Designing a nanobody against a bacterial peroxiredoxin

The nanobody covers a patch of bacterial peroxiredoxin formed by two stretches of chain. One is a loop offering an arginine, a histidine and exposed backbone. The other mixes helix and loop, with hydrophobic side chains beside a lysine and several glutamates.

Target sequence: MSGLFIVCLSGQREKLQFAAMTASVAAVSGTEVSVFISMNAFPFFIRGHGKEASAEGAMGEIMAQKNVLSFYQIFEQAVELGDAKVYACSMAMDIMEVKETELEGIVSGAMGLTRFLSDAEGAQILIF

Starting nanobody: EVQLLESGGGEVQPGGSLRLSCAASGFTFDPSPMSWYRQAPGKQREWVSTIFRKGFKTYAESVKGRFTISRDNAKNTLYLQMSSLRAEDTAVYYCAKLKDDRGDTEDDLFSWGQGTLVTVKP

The predicted pose of the binder on its target:
Amino acid sequence: MSGLFIVCLSGQREKLQFAAMTASVAAVSGTEVSVFISMNAFPFFIRGHGKEASAEGAMGEIMAQKNVLSFYQIFEQAVELGDAKVYACSMAMDIMEVKETELEGIVSGAMGLTRFLSDAEGAQILIF
Amino acid sequence: EVQLLESGGGEVQPGGSLRLSCAASGFTFDPSPMSWYRQAPGKQREWVSTIFRKGFKTYAESVKGRFTISRDNAKNTLYLQMSSLRAEDTAVYYCAKLKDDRGDTEDDLFSWGQGTLVTVKP
Repeated sequence: MSGLFIVCLSGQREKLQFAAMTASVAAVSGTEVSVFISMNAFPFFIRGHGKEASAEGAMGEIMAQKNVLSFYQIFEQAVELGDAKVYACSMAMDIMEVKETELEGIVSGAMGLTRFLSDAEGAQILIF
Repeated sequence: EVQLLESGGGEVQPGGSLRLSCAASGFTFDPSPMSWYRQAPGKQREWVSTIFRKGFKTYAESVKGRFTISRDNAKNTLYLQMSSLRAEDTAVYYCAKLKDDRGDTEDDLFSWGQGTLVTVKP
């Protein structure tokens, strides 16, 4: 019923990584997880765009050197193993003129902020 | 059917410049996102840059400030202006475009060109 709603805005590796880890841990544990992708996180979910985010600081640089699973791979696991739902912000799509067919396969579809907030009423909302 | 042909590669000294072109045919005037990728010998293909319909441009961290992607929609041509080239930029450069009719695999999602070799001398 009530689940976890994650808003992913940052294009920085550390934040993307932790957002993906949070989604995966919750989804695999049986929590209903919805992820809303907008702002600088959005281009990573467009087909043909690279999946390497810039490091904010030393932790992000170390993660790149250590060959840990990337944020994108972890989101893939959250979707495939935990049935997490990932939605692209419709305003971000309009701004960049990205069609729904150009979104990565793990994206369930476009969603507006009004519907996201309505769906999230009474639930936990985390913002990254 | 989308056909992509890269050109403009060659040998260059460190610090030099090259402009790569990708002539595209076989699709309508939909300026869908297009990308440059590169593959050094023995390495996996890596993303370099993407240009979006409104001309927004994104770059891999390793090339930011040195490479510029652009597109001429009238000529159906994608460009990559490379400057301040370094030895680590040596690779075969490919352009890519999402297929209109796709399957389930990575090769089925994108049309790729045959590539153009860029060699930055030591």

Numbering is sequential along each chain, with no antibody scheme. All structures and outcomes here are computed predictions, plausible but untested by experiment.

Initially, the binder's CDR2 loop lies against target H49 and the region around M96, while its framework and CDR3 meet the target loop around G48. Each round mutates the template, the best design so far.

What does P33→I/D100→E do? The design ranks higher and becomes the template. Binder D100 had no stable contact, whereas the longer glutamate forms a salt bridge with target K99 and a backbone hydrogen bond to T101, despite lying near negatively charged E102. Binder I33 only grazes the target, so the glutamate seems the likelier contributor.

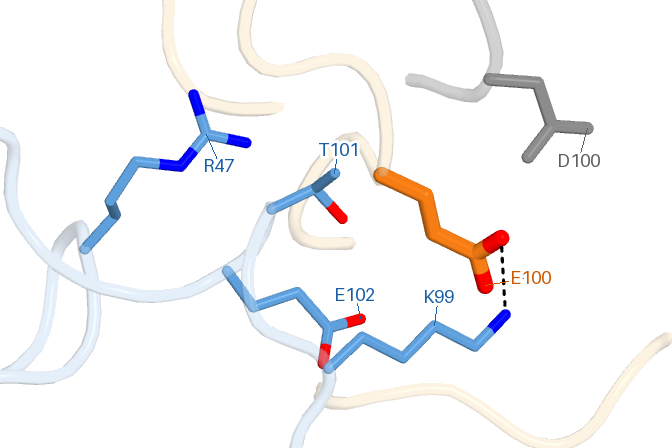
D100→E near target R47, K99, T101 and E102, with the old binder laid onto the new pose (old side chain gray, new orange, target residues blue). Dashes in these pictures mark polar contacts in a single prediction; the description keeps to bonds found in a majority of the models.

How does F56→I/E100→W/F110→Q fare? It ranks lower. The tryptophan rests against target K99 but gives up the salt bridge and the bond to T101, a plausible cost. Binder I56 still meets target M96, while binder Q110 loosens the contact with target G48.

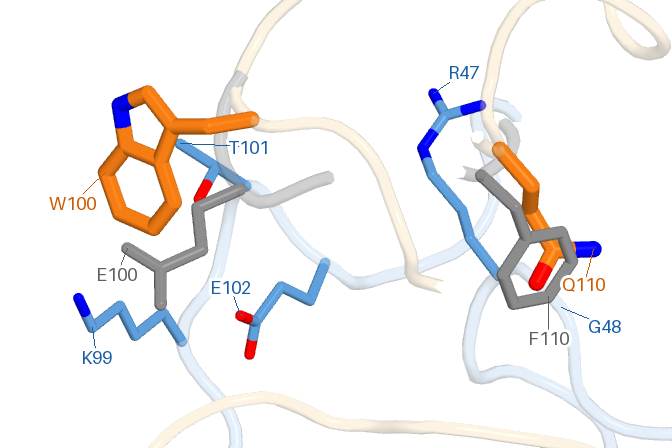
E100→W/F110→Q with target R47, G48, K99, T101 and E102.

What follows from K54→V/F110→Q? This pair ranks higher and is carried forward. Binder position 54 trades a salt bridge with target E97 for packing against both M96 and E97, suggesting that a compact hydrophobic group suits this spot. The glutamine again only brushes target G48, and its share is unknown.

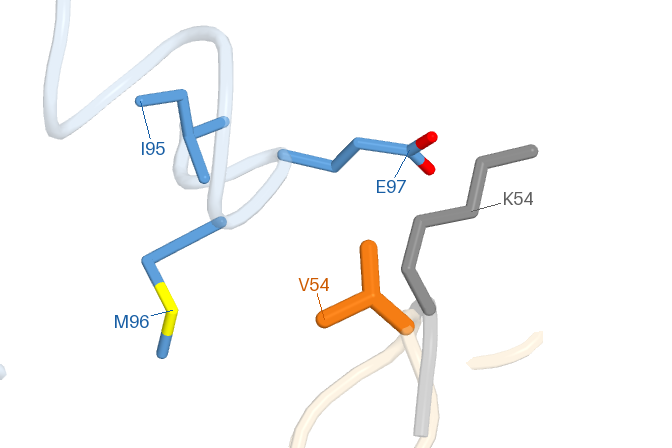
K54→V beside target I95, M96 and E97.

Where does T58→N/R102→Y place the design? It ranks lower than the template. The asparagine preserves threonine's hydrogen bond and packing with target H49. Binder R102 lay against target R47 and T101 and bonded to the L103 backbone; tyrosine holds none of these contacts, which probably explains the drop.

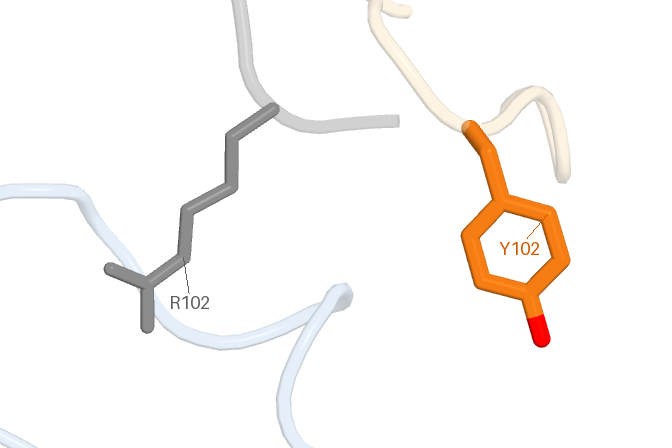
R102→Y, with the old binder laid onto the new pose and no target residue near enough to draw.

What is the effect of D30→E/F52→Y? The result ranks far lower. Binder position 30 loses a salt bridge it had acquired with target K99. The tyrosine adds a hydrogen bond to target H49 but leaves V98, so its hydroxyl may fit this largely hydrophobic site poorly. Either mutation could be responsible.

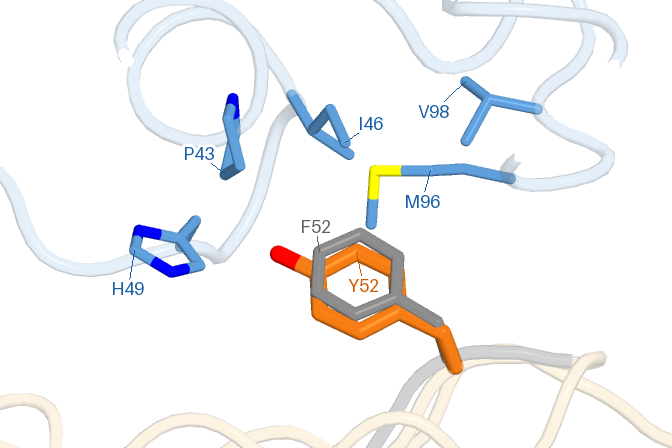
F52→Y among target P43, I46, H49, M96 and V98.

How does S32→A/D104→T/Q110→A compare? It ranks higher, giving a new template. Faint contacts with target E102 and G48 disappear, and none of the new residues steadily touches the target. However, binder K99 and D101 gain backbone hydrogen bonds to target R47, so the benefit may come indirectly, through the shape of CDR3.

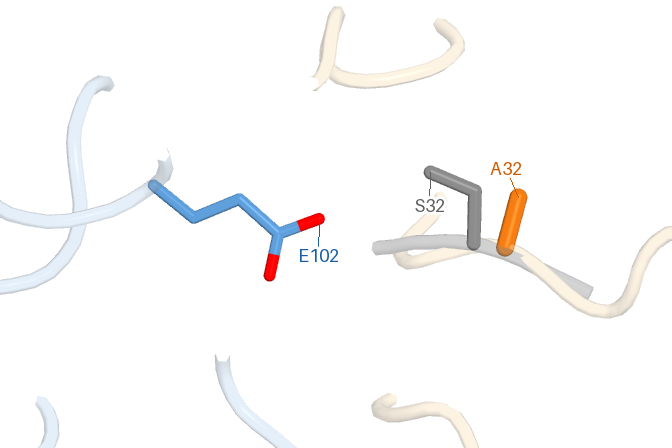
S32→A near target E102.

What happens with F56→L/R102→Y? The design ranks lower. Leucine covers target M96 as phenylalanine did. The tyrosine finds no lasting partner, and losing arginine's hydrogen bonds to the backbone of target E100 and L103 is the more evident cost.

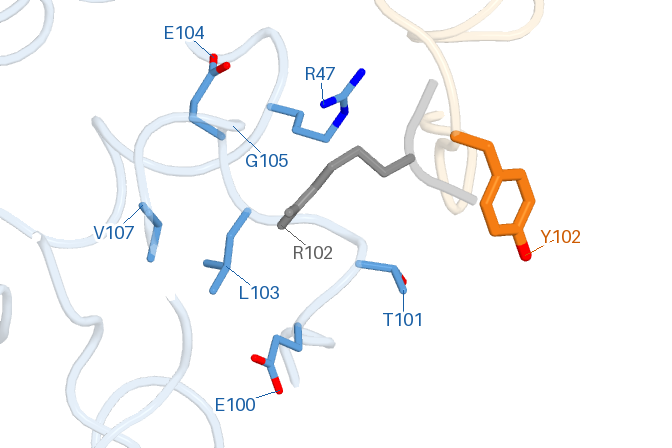
R102→Y with target residues including R47, E100, T101 and L103.

And V54→Y/R102→K? This combination ranks far lower. The tyrosine keeps valine's contact with target E97 but loses M96. Lysine retains the positive charge yet only skims target R47, without either backbone bond. Arginine's branched tip can donate hydrogen bonds across a wider span, which may matter more than charge.

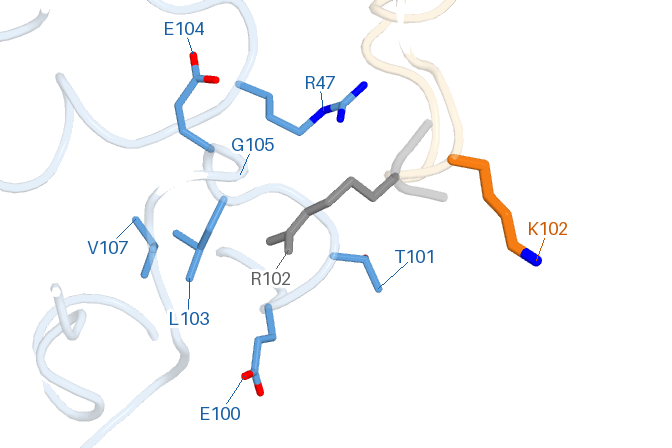
R102→K near target R47, E100, T101 and L103.

What comes of V54→M/R102→Y? It also ranks far lower. Methionine keeps valine's partners, target M96 and E97, while tyrosine leans on target R47 without arginine's backbone bonds. Those lost bonds probably contribute, but the contacts do not explain why the drop exceeds that of the earlier R102→Y rounds.

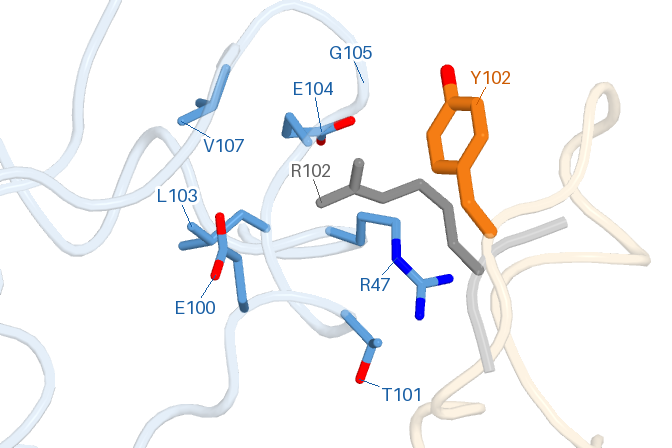
R102→Y alongside target R47, E100, T101 and L103.

How does the design respond to T58→H/L98→Y? It ranks far lower. The histidine maintains the bond and packing with target H49. At binder position 98, tyrosine keeps target R47 but exchanges E102 for G48, and binder K99 loses its backbone bond to target R47. The two larger side chains may be nudging their neighbours out of place.

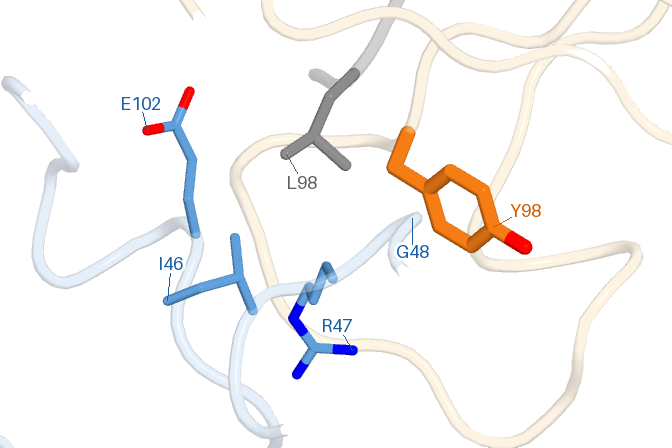
L98→Y with target I46, R47, G48 and E102.

What does F56→Y/K99→R/L109→Q bring? The trio ranks far lower. Binder Y56 still touches target M96, and binder R99 keeps the backbone bond to target R47. The clearest loss is at binder position 109, where glutamine abandons leucine's packing against target R47 and G48, though its effect is not isolated.

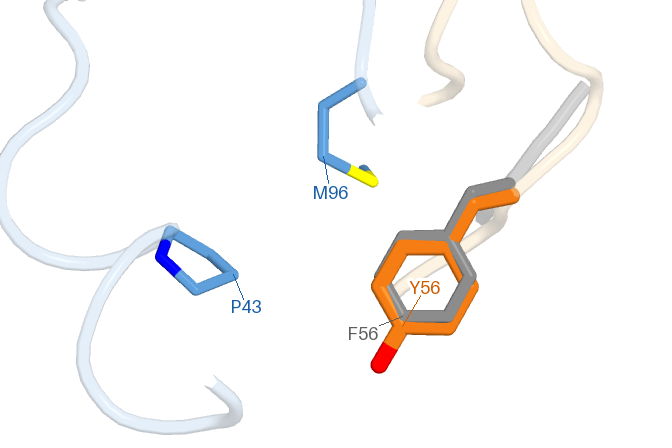
F56→Y beside target P43 and M96.

Where does R102→W/L109→Q land? It ranks far lower than the template. Tryptophan lies against target R47 and T101 but does not reproduce arginine's backbone bonds, and glutamine keeps target R47 while losing G48. Binder D101 also loses its bond to target R47. Added bulk seems a poor substitute for these interactions.

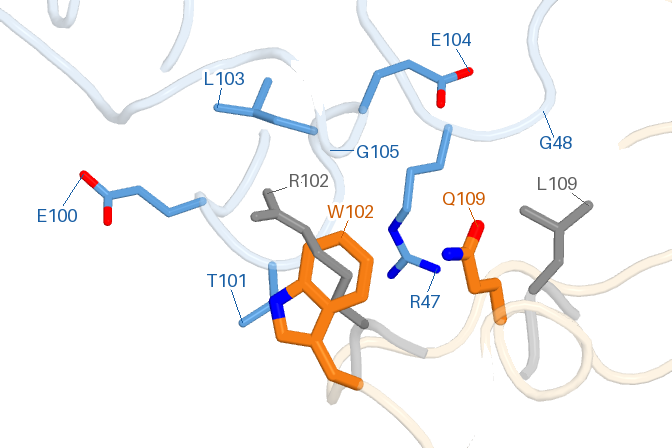
R102→W/L109→Q with target residues including R47, G48, T101 and L103.

What about I33→N/T58→V? This design ranks far lower. Binder position 33 remains marginal to the interface. Valine resembles threonine in shape and still touches target H49, but has no hydroxyl to bond with it. Binder Y37 also loses its bond to the target G48 backbone, and new bonds there from binder W47 and T50 apparently do not compensate.

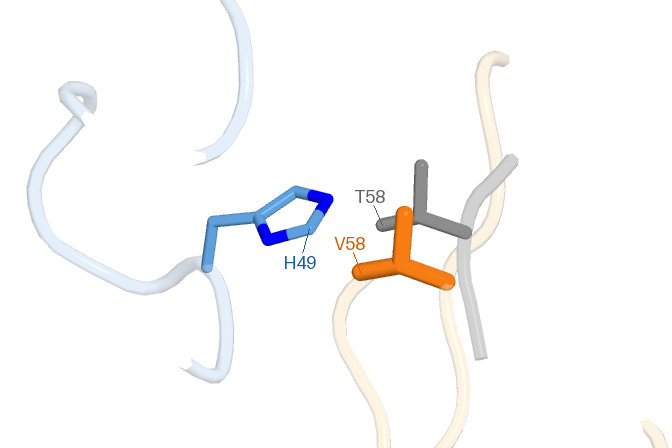
T58→V beside target H49.

How does L98→T/R102→K turn out? It ranks lower. Threonine keeps leucine's contacts with target R47 and E102 and adds a hydrogen bond to the R47 backbone. Lysine makes no stable contact, again pointing to the missing arginine bonds as a likely cause.

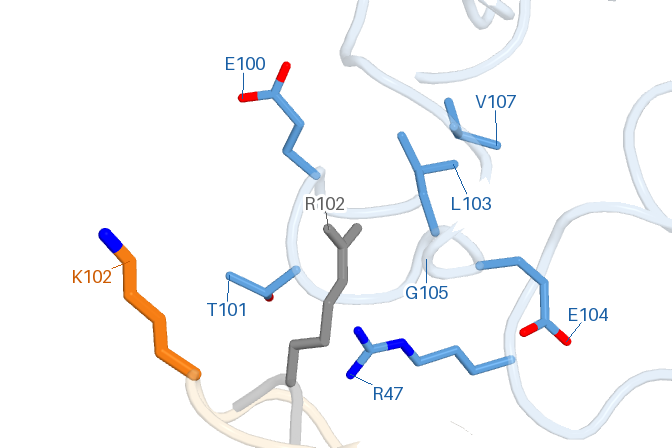
R102→K with target R47, E100, T101 and L103 among its surroundings.

What results from L98→T/L109→W? The design ranks about the same, and the template stays. Tryptophan covers target R47 and G48 as leucine did. Threonine bonds to the target R47 backbone but leaves E102, while binder K99 and D101 lose their bonds to that arginine. Gains and losses may cancel.

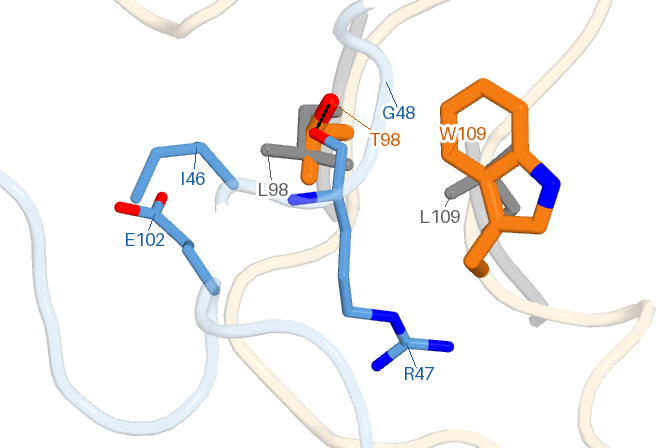
L98→T/L109→W near target I46, R47, G48 and E102.

How does K57→T/D101→E/L109→E rank? It comes out roughly level and is not kept. Binder position 57 has no steady contact either way. Binder E109 replaces packing against target R47 and G48 with a salt bridge to R47, perhaps offsetting the backbone bond lost at binder position 101.

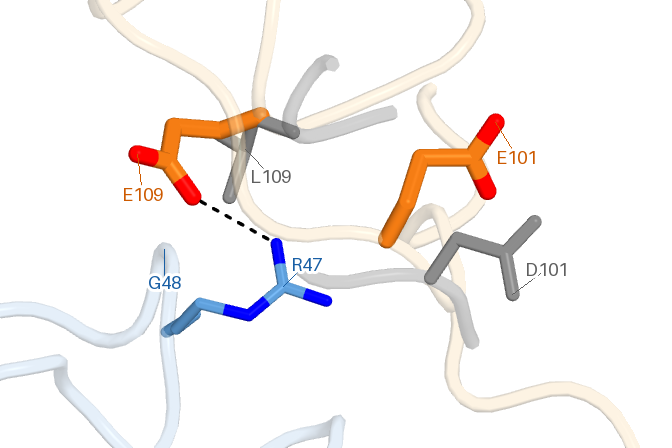
D101→E/L109→E beside target R47 and G48.

What does P31→S/L109→Y do? The pair ranks higher and enters the template. Neither residue at binder position 31 holds a contact. Tyrosine retains packing against target R47 and G48, and aromatic rings generally sit well against arginine. Binder R102 and T105 gain backbone bonds to target R47 as binder K99 loses its own, suggesting a favorable resettling of CDR3.

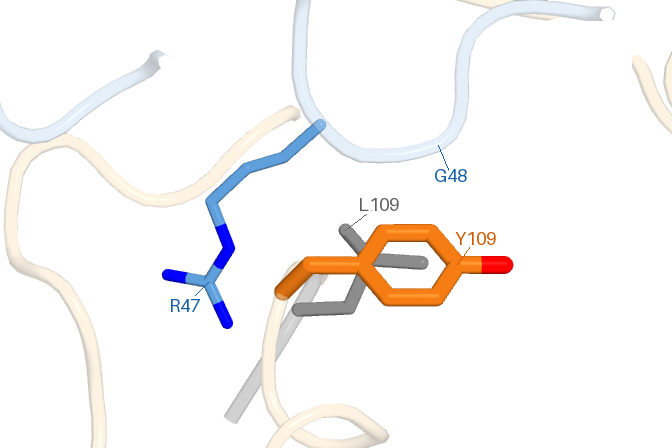
L109→Y beside target R47 and G48.

What is the outcome of F52→I/E100→S? It ranks lower. Isoleucine keeps target I46 and M96 but misses H49 and V98, which the ring also reached. Serine preserves the backbone bond to target T101 but cannot form the salt bridge with K99. Both losses could matter.

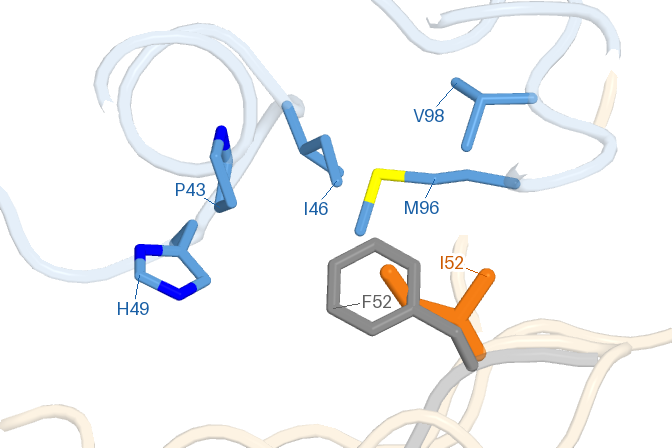
F52→I among target P43, I46, H49, M96 and V98.

The best design overall carries P31→S/S32→A/P33→I/K54→V/D100→E/D104→T/L109→Y/F110→A. It ranks far higher than the start, and its interface is predicted with confidence.

Final sequence: EVQLLESGGGEVQPGGSLRLSCAASGFTFDSAIMSWYRQAPGKQREWVSTIFRVGFKTYAESVKGRFTISRDNAKNTLYLQMSSLRAEDTAVYYCAKLKEDRGTTEDDYASWGQGTLVTVKP

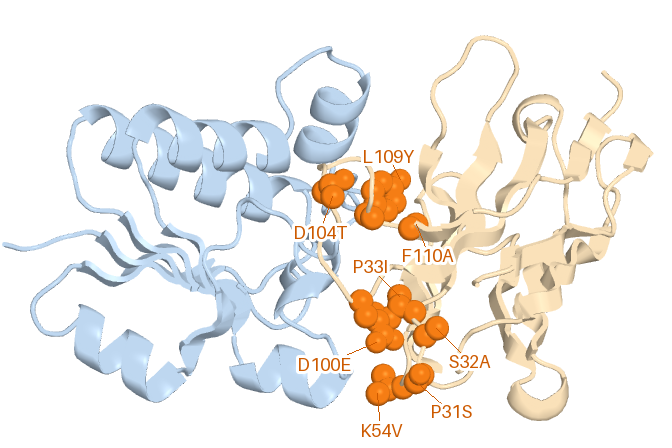
The whole final complex, with the target pale blue, the binder pale orange and side chains that differ from the start as orange spheres.

The predictions favor a binder that pairs hydrophobic packing with hydrogen bonds to exposed backbone, although grouped mutations leave each position's preference an inference. In CDR2, they favor phenylalanine at 52 across target I46, H49, M96 and V98, with valine at 54 and phenylalanine at 56 against target M96. Binder T58 supplies a small hydrogen-bonding partner for target H49. Binder Y37 and W47 hold the target loop around G48, and binder R53 pairs with target E102, though none of these three is varied.

In CDR3, the predictions favor leucine at 98, glutamate at 100 to reach target K99, and arginine at 102 for the backbone of target E100 and L103. They also favor backbone bonds to target R47, with binder Y109 lying against it. The most consistent change to avoid is replacing binder R102, even with lysine. Designs with tyrosine or isoleucine at binder position 52, bulky residues at 54, valine at 58, tyrosine at 98 or glutamine at 109 also rank lower.